The binder covers a stretch of β-sheet on D-aminoacyl-tRNA deacylase, along with the loops and a short helical segment beside it. One binder strand pairs with a target strand through backbone hydrogen bonds, while other side chains rest on a largely nonpolar surface.

Target sequence: MIALIQRVSQAKVDVKGETIGKIGKGLLVLLGVEKEDNREKADKLAEKVLNYRIFSDENDKMNLNVQQAQGELLIVSQFTLAADTQKGLRPSFSKGASPALANELYEYFIQKCAEKLPVSTGQFAADMQVSLTNDGPVTFWLNV

Starting binder: RFNPAEFIAEVQESIVRYRGRTYRTRAYVDRQGRARYYKPDGTELLIDPASPDPPEIVYRLRQ

Predicted starting complex, target first:
Amino acid sequence: MIALIQRVSQAKVDVKGETIGKIGKGLLVLLGVEKEDNREKADKLAEKVLNYRIFSDENDKMNLNVQQAQGELLIVSQFTLAADTQKGLRPSFSKGASPALANELYEYFIQKCAEKLPVSTGQFAADMQVSLTNDGPVTFWLNV
Amino acid sequence: RFNPAEFIAEVQESIVRYRGRTYRTRAYVDRQGRARYYKPDGTELLIDPASPDPPEIVYRLRQ
Repeated sequence: MIALIQRVSQAKVDVKGETIGKIGKGLLVLLGVEKEDNREKADKLAEKVLNYRIFSDENDKMNLNVQQAQGELLIVSQFTLAADTQKGLRPSFSKGASPALANELYEYFIQKCAEKLPVSTGQFAADMQVSLTNDGPVTFWLNV
Repeated sequence: RFNPAEFIAEVQESIVRYRGRTYRTRAYVDRQGRARYYKPDGTELLIDPASPDPPEIVYRLRQ
């Protein structure tokens, strides 16, 4: 299970020209669900995202996680994060989970994160425009 | 300049507004887990972390 996290000062998701999720300071989380994923992996990834030291403390050091920084999460589903690009310039969906598994684990991952801090979401299986102001830029690839 | 061996994933099509210009790019994740943005001619859009103008990014995510 994969999360590409980006530190943002703001982010939103639009579907068919309408904003359906929006955050201020926090993380944009692009979630990739793989064929072998399960709820245990979703728990481990949620813990990694929530505890990853990516926000500046009072000494301008990245020592704070998103919870300590009082940030929010914008969580969106993304198939191509599970792809291997070494087979050319096209993404491969061969590592991606079925829509049913991907939706189940996406909703479960959202639920686990929402227990700890404010979460906004995209729409599963929709074409989405995700707009962000990158704070940094700071980006990390997290997986389990 | 684009070398697929340097990347572990593609995020898909992106539009980057940076320093008053708009770029059509494809976003890739390198082996260090960083997002990097490539123009259609295969050259990288270099984002200066010291710039006072943070990049604005729009991902077009198709499912």

All structures and effects here come from computing and comparing models of the complex, not from measurement. Each mutant is compared with the working design, the best one so far. Residues belong to the binder unless marked as the target's.

## A9R and I47F

Together, A9R and I47F are expected to reduce affinity. R9 keeps alanine's contact with target W141 and adds hydrogen bonds to the backbone of target L81 and A83, while F47 stays against target P137. Elsewhere, V11 and Y37 lose their hydrogen bonds to the target. The extra bulk may shift the fit, but neither substitution can be singled out.

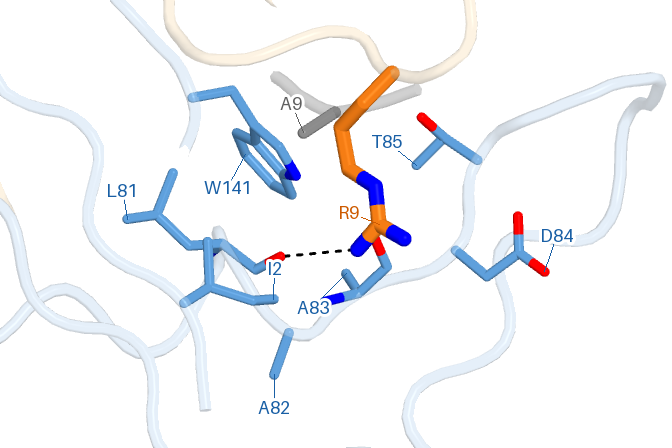
A9R, with the old side chain in gray, the new one in orange, and target residues including L81, A83 and W141 in blue. The close-ups each come from a single predicted structure, whose polar contacts are dashed; a bond that most other predictions lack is treated as absent in the text.

## I57T

I57T is also expected to lower affinity. On the pairing strand, threonine preserves the backbone bond and contact with target L132 and adds a hydrogen bond to target N134. That bond apparently cannot make up for putting a smaller, more polar side chain against leucine.

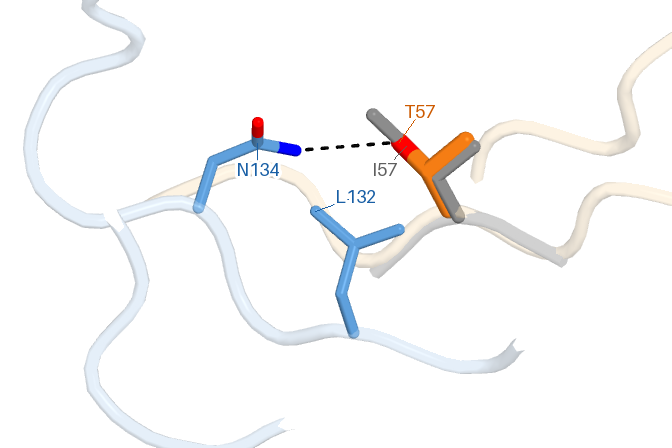
I57T beside target L132 and N134.

## A5R and P54N

The loop substitutions A5R and P54N are expected to enhance affinity, and both enter the working design. Position 5 only grazes the target in either form. P54 lay against target T133, whereas N54 meets target N134 and D135 and hydrogen-bonds to the backbone of target G136. An amide suits such exposed backbone, though this mutant does not separate the two effects.

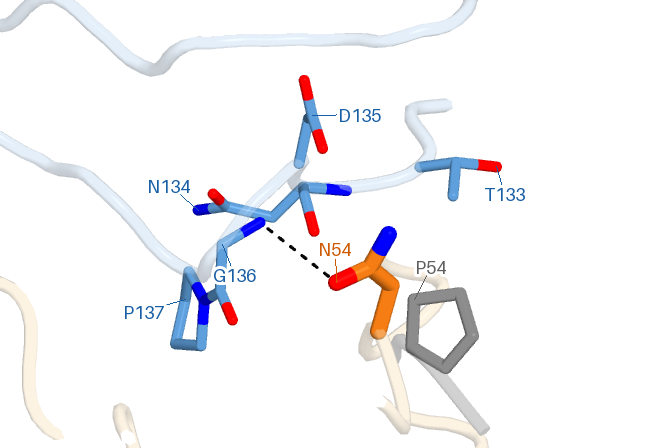
P54N beside target T133 through P137.

## G33Y and A35N

A large drop in affinity is predicted for G33Y with A35N. Y33 touches target W141 but loses glycine's backbone hydrogen bond to it. On the same strand, N35 still meets target T139 and bonds to target Q6, which Y37 releases. Lost backbone pairing or a poorly accommodated amide could be responsible.

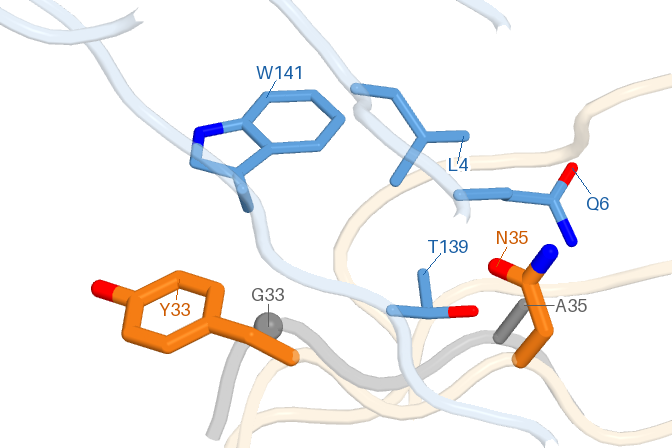
G33Y and A35N with target L4, Q6, T139 and W141.

## R5Y and I8E

Combining R5Y and I8E is expected to reduce affinity sharply. Position 5 remains peripheral, but the first strand loses the contact between I8 and target W141, and E8 finds no lasting partner. A carboxylate is a poor replacement for hydrocarbon against tryptophan, making I8E the likelier cause.

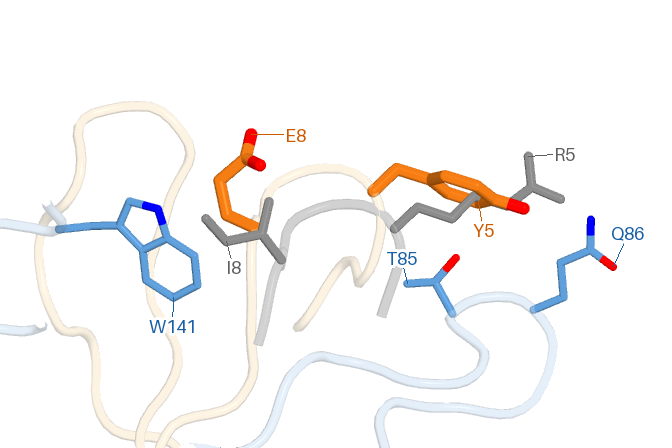
I8E and R5Y with target T85, Q86 and W141.

## A9T

On its own, A9T lowers predicted affinity. Threonine stays against target W141 and hydrogen-bonds to the backbone of target T80, but Y37 loses target Q6 and E56 leaves target T133. A branched side chain may fit this spot less comfortably than a methyl group.

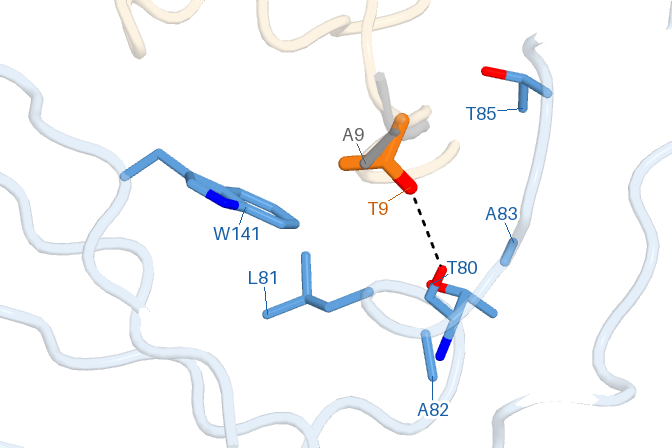
A9T near target T80, L81 and W141.

## I47N and Y59R

I47N with Y59R is expected to weaken binding greatly. Previously, loop residue I47 touched target P137, and Y59 lay on target Q6, L28 and L132 while hydrogen-bonding to that glutamine. The mutant cannot be placed reliably, so its contacts are unknown. Both substitutions bring much more polar groups to nonpolar partners, a plausible cause.

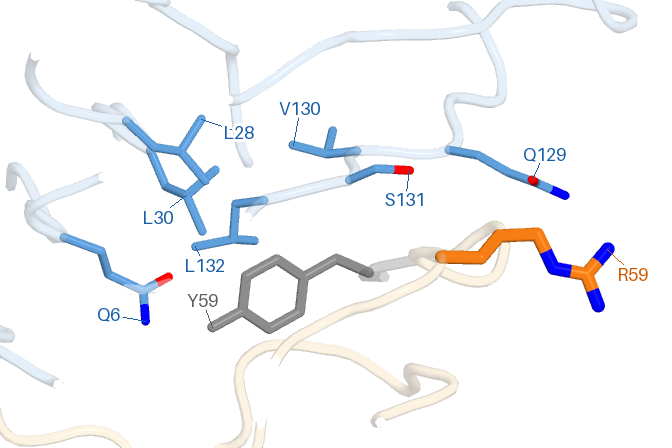
Y59R, overlaid on the earlier design's pose, near target Q6, L28 and L132.

## I57G

Expected affinity falls steeply with I57G, and the binder's position on the target becomes uncertain. Glycine removes the side chain that covered target L132, and its flexibility probably loosens the pairing strand. Together with I57T, this suggests a need for hydrophobic bulk here.

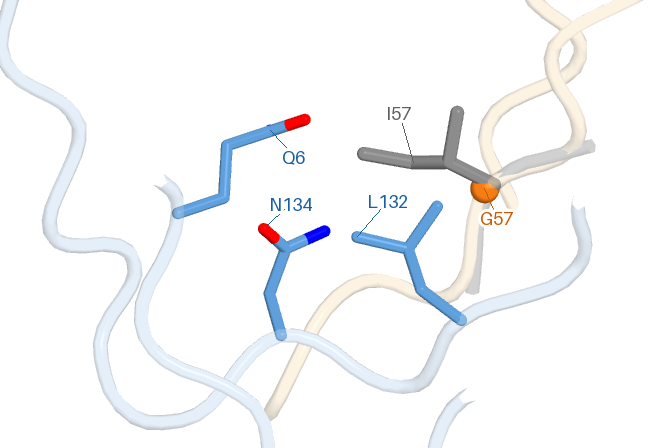
I57G with target Q6, L132 and N134.

## L61S

L61S is expected to reduce affinity substantially. Serine keeps the strand's backbone bond to target M128 and adds a hydrogen bond to target Q78, but no longer reaches target V130. R60 also gains a salt bridge with target D127. These polar gains seem a poor trade for leucine's nonpolar packing.

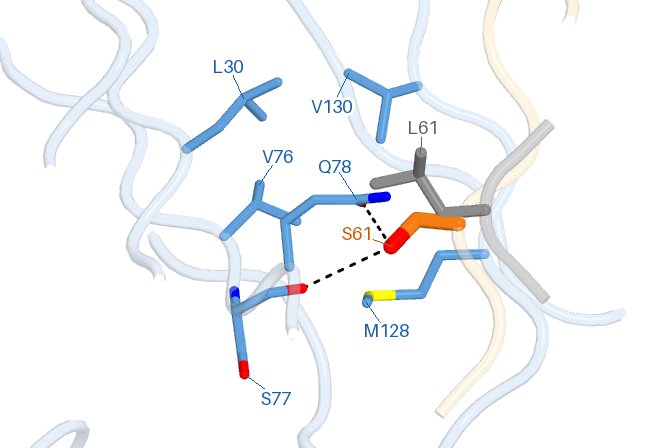
L61S near target Q78, M128 and V130.

## P55L

The prediction for P55L is reduced affinity. Leucine retains proline's contacts with target N134 and P137, yet neighboring N54 loses target D135 and G136, and E56 loses target T133. Proline's rigid ring may hold the loop in a shape that presents those neighbors.

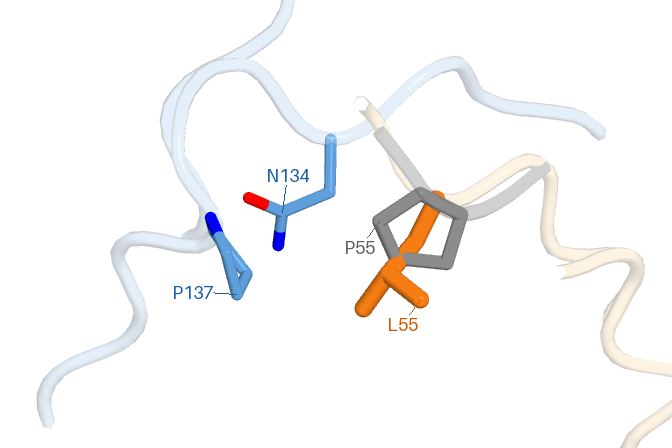
P55L beside target N134 and P137.

## V11S and Q63H

Pairing V11S with Q63H is expected to weaken binding. V11 made a backbone hydrogen bond to target Q78, while S11 has no persistent contact, perhaps because serine supports a strand less well. At the C-terminus, H63 gains a bond to the backbone of target A125 but gives up target A126. Either change could contribute.

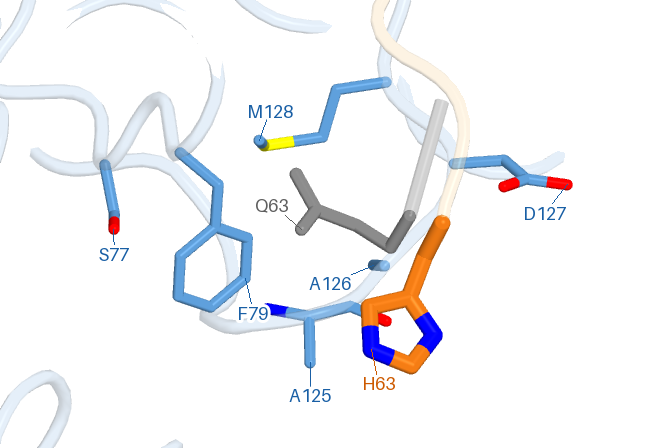
Q63H near target A125, A126 and D127.

## Y37S

Y37S brings a large predicted loss of affinity. Tyrosine reached from the third strand to hydrogen-bond with target Q6, whereas serine makes no stable contact. Other mutants lose that bond at less cost, so the ring itself probably matters too, possibly by supporting the binder's structure.

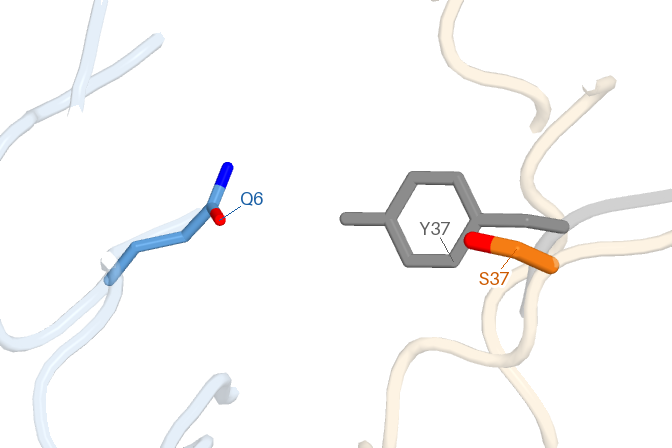
Y37S and target Q6.

## V58I and Y59Q

V58I and Y59Q together are expected to reduce affinity. Position 58 shifts its contact from target S131 to target Q129. Q59 keeps the backbone bond to target V130 but loses tyrosine's interactions with target Q6, L28 and L132. The missing ring is the more obvious explanation, though it is not tested alone.

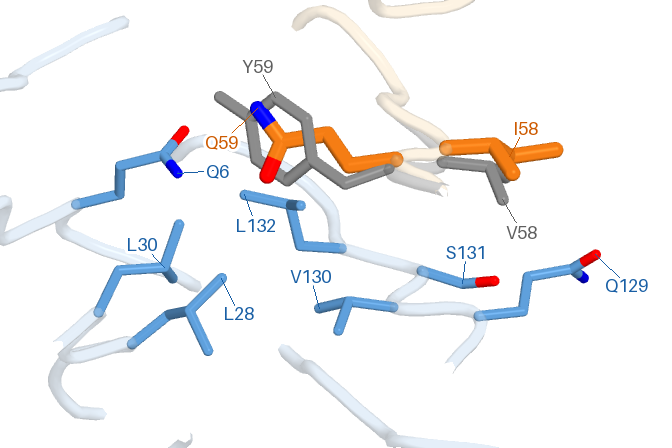
Y59Q and V58I with target Q6, L28 and Q129 through L132.

## A9I

Affinity is expected to decline with A9I. Isoleucine keeps target W141 and adds target L81, while N54 loses target D135. The local contacts do not explain the decline, but since polar threonine and nonpolar isoleucine both fare worse than alanine, size or branching is a likely problem.

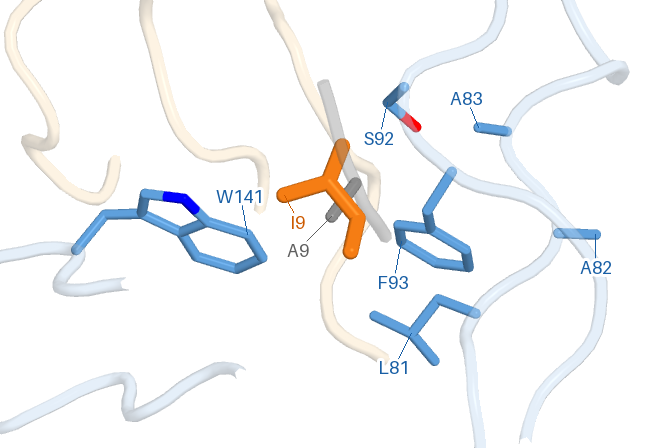
A9I near target L81, F93 and W141.

## N54Y

N54Y is expected to enhance affinity and joins the working design. Tyrosine gives up asparagine's hydrogen bond to target G136 and instead lies across target T133, D135 and G136. Elsewhere, Q12 gains a hydrogen bond to target Q78. The ring's broad surface may outweigh the lost bond.

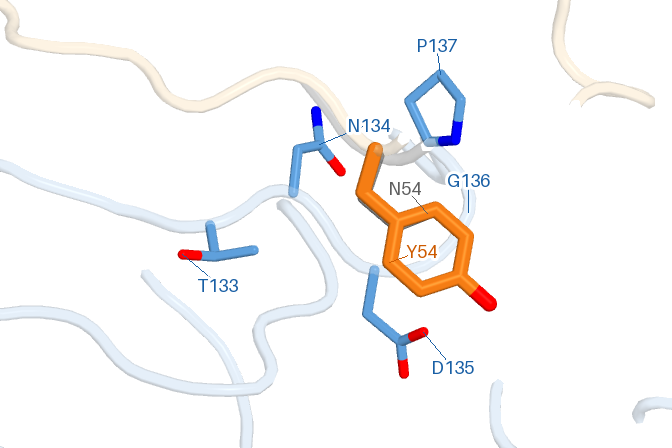
N54Y beside target T133 through P137.

## E10H and R31Y

With E10H and R31Y, predicted affinity drops markedly. H10 touches target P91 but loses the backbone hydrogen bond that E10 made to target T80. Loop residue R31 only brushed target G88, and Y31 has no consistent partner. Disturbance of the first strand is plausible, although an effect of losing R31 cannot be excluded.

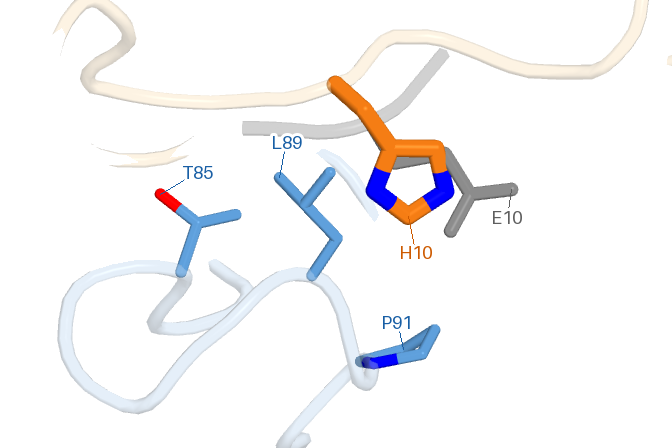
E10H with target T85, L89 and P91.

## P4L and R31W

P4L plus R31W is likewise expected to reduce affinity greatly. L4 still touches target L89 but lacks the backbone bond that P4 made to it, and W31 finds no regular contact. F7, A9 and Q12 also lose interactions. Proline may organize the N-terminal loop, but this mutant and the previous one both remove R31, so the cause stays open.

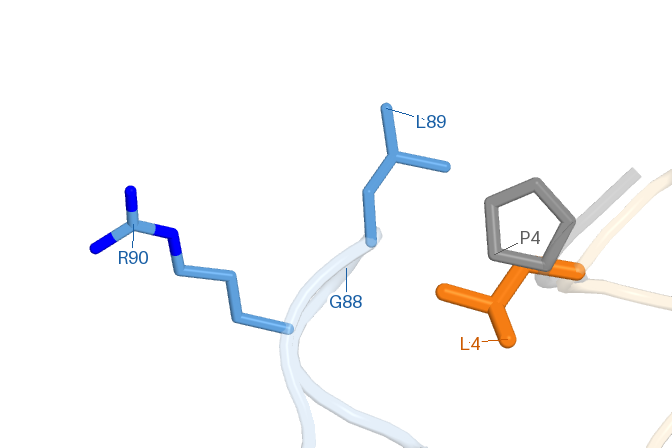
P4L beside target G88, L89 and R90.

## A35V and Y54N

A35V with the reversion Y54N is expected to enhance affinity, and both are kept. V35 holds alanine's contact with target T139 and also reaches target L4. N54 trades the ring's contacts for hydrogen bonds to the backbone of target N134 and G136. G33 gains a backbone bond to target T139, while Y37 loses its bond to target Q6.

Only V35 distinguishes this mutant from the earlier N54 working design, which the Y54 version had already surpassed. The credit therefore goes to valine, probably for filling nonpolar space beside target L4.

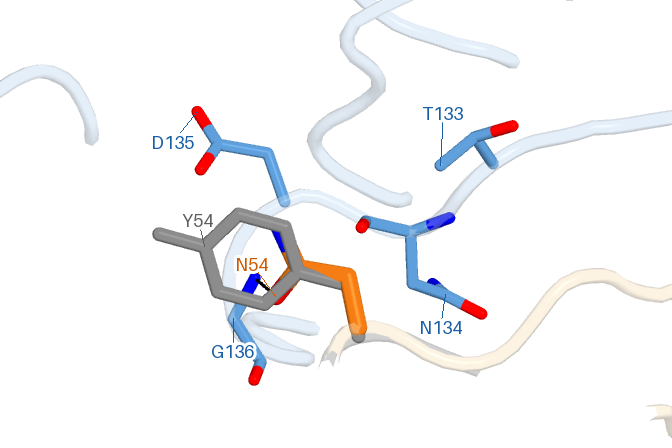
Y54N beside target T133 through G136.

## I57Y and R62H

Much weaker binding is expected from I57Y with R62H. Y57 keeps its pairing with target L132 and extends to target N134, while H62 touches target D127 as arginine did. However, V35, I47 and N54 all lose contacts. The tyrosine may be too bulky for the site, though its effect is not isolated.

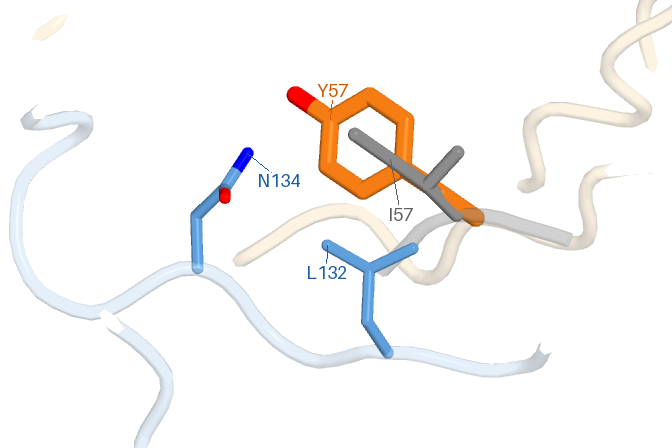
I57Y beside target L132 and N134.

## What the target wants

The best design overall comes from the A35V and Y54N mutant. It differs from the start by A5R, A35V and P54N, has a confidently modelled interface, and is predicted to bind far better.

Final binder: RFNPREFIAEVQESIVRYRGRTYRTRAYVDRQGRVRYYKPDGTELLIDPASPDNPEIVYRLRQ

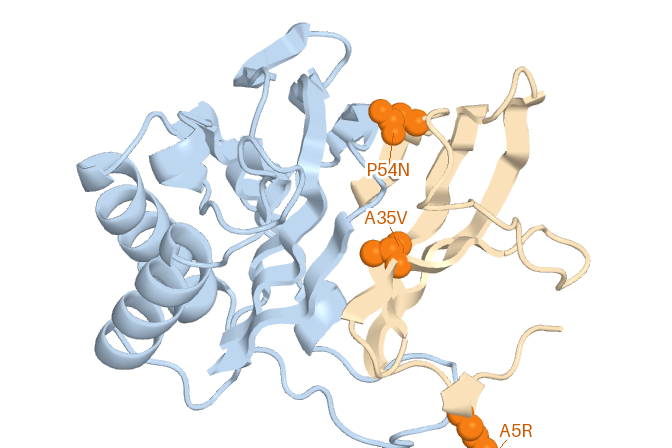
The final complex, with the target in pale blue, the binder in pale orange, and side chains that differ from the start as orange spheres.

The predictions favor a binder strand paired with target M128, V130 and L132, carrying aliphatic side chains at 57 and 61 and, on less direct evidence, tyrosine at 59. Around target L4, T139 and W141, they favor alanine at 9, valine at 35, and probably a hydrophobic residue at 8 and glycine at 33. Tyrosine at 37 and proline at 55 are worth keeping, as are the backbone bonds from 10 and 11 to target T80 and Q78. Position 54 accepts an amide or an aromatic ring. Tyrosine does better in the direct comparison, but is untested alongside V35.

The models argue against enlarging position 9 and against making the pairing strand's nonpolar anchors smaller or more polar. At 9, 57 and 61, a new hydrogen bond comes with lower predicted affinity, which suggests that a well-fitted nonpolar side chain is worth more at these sites.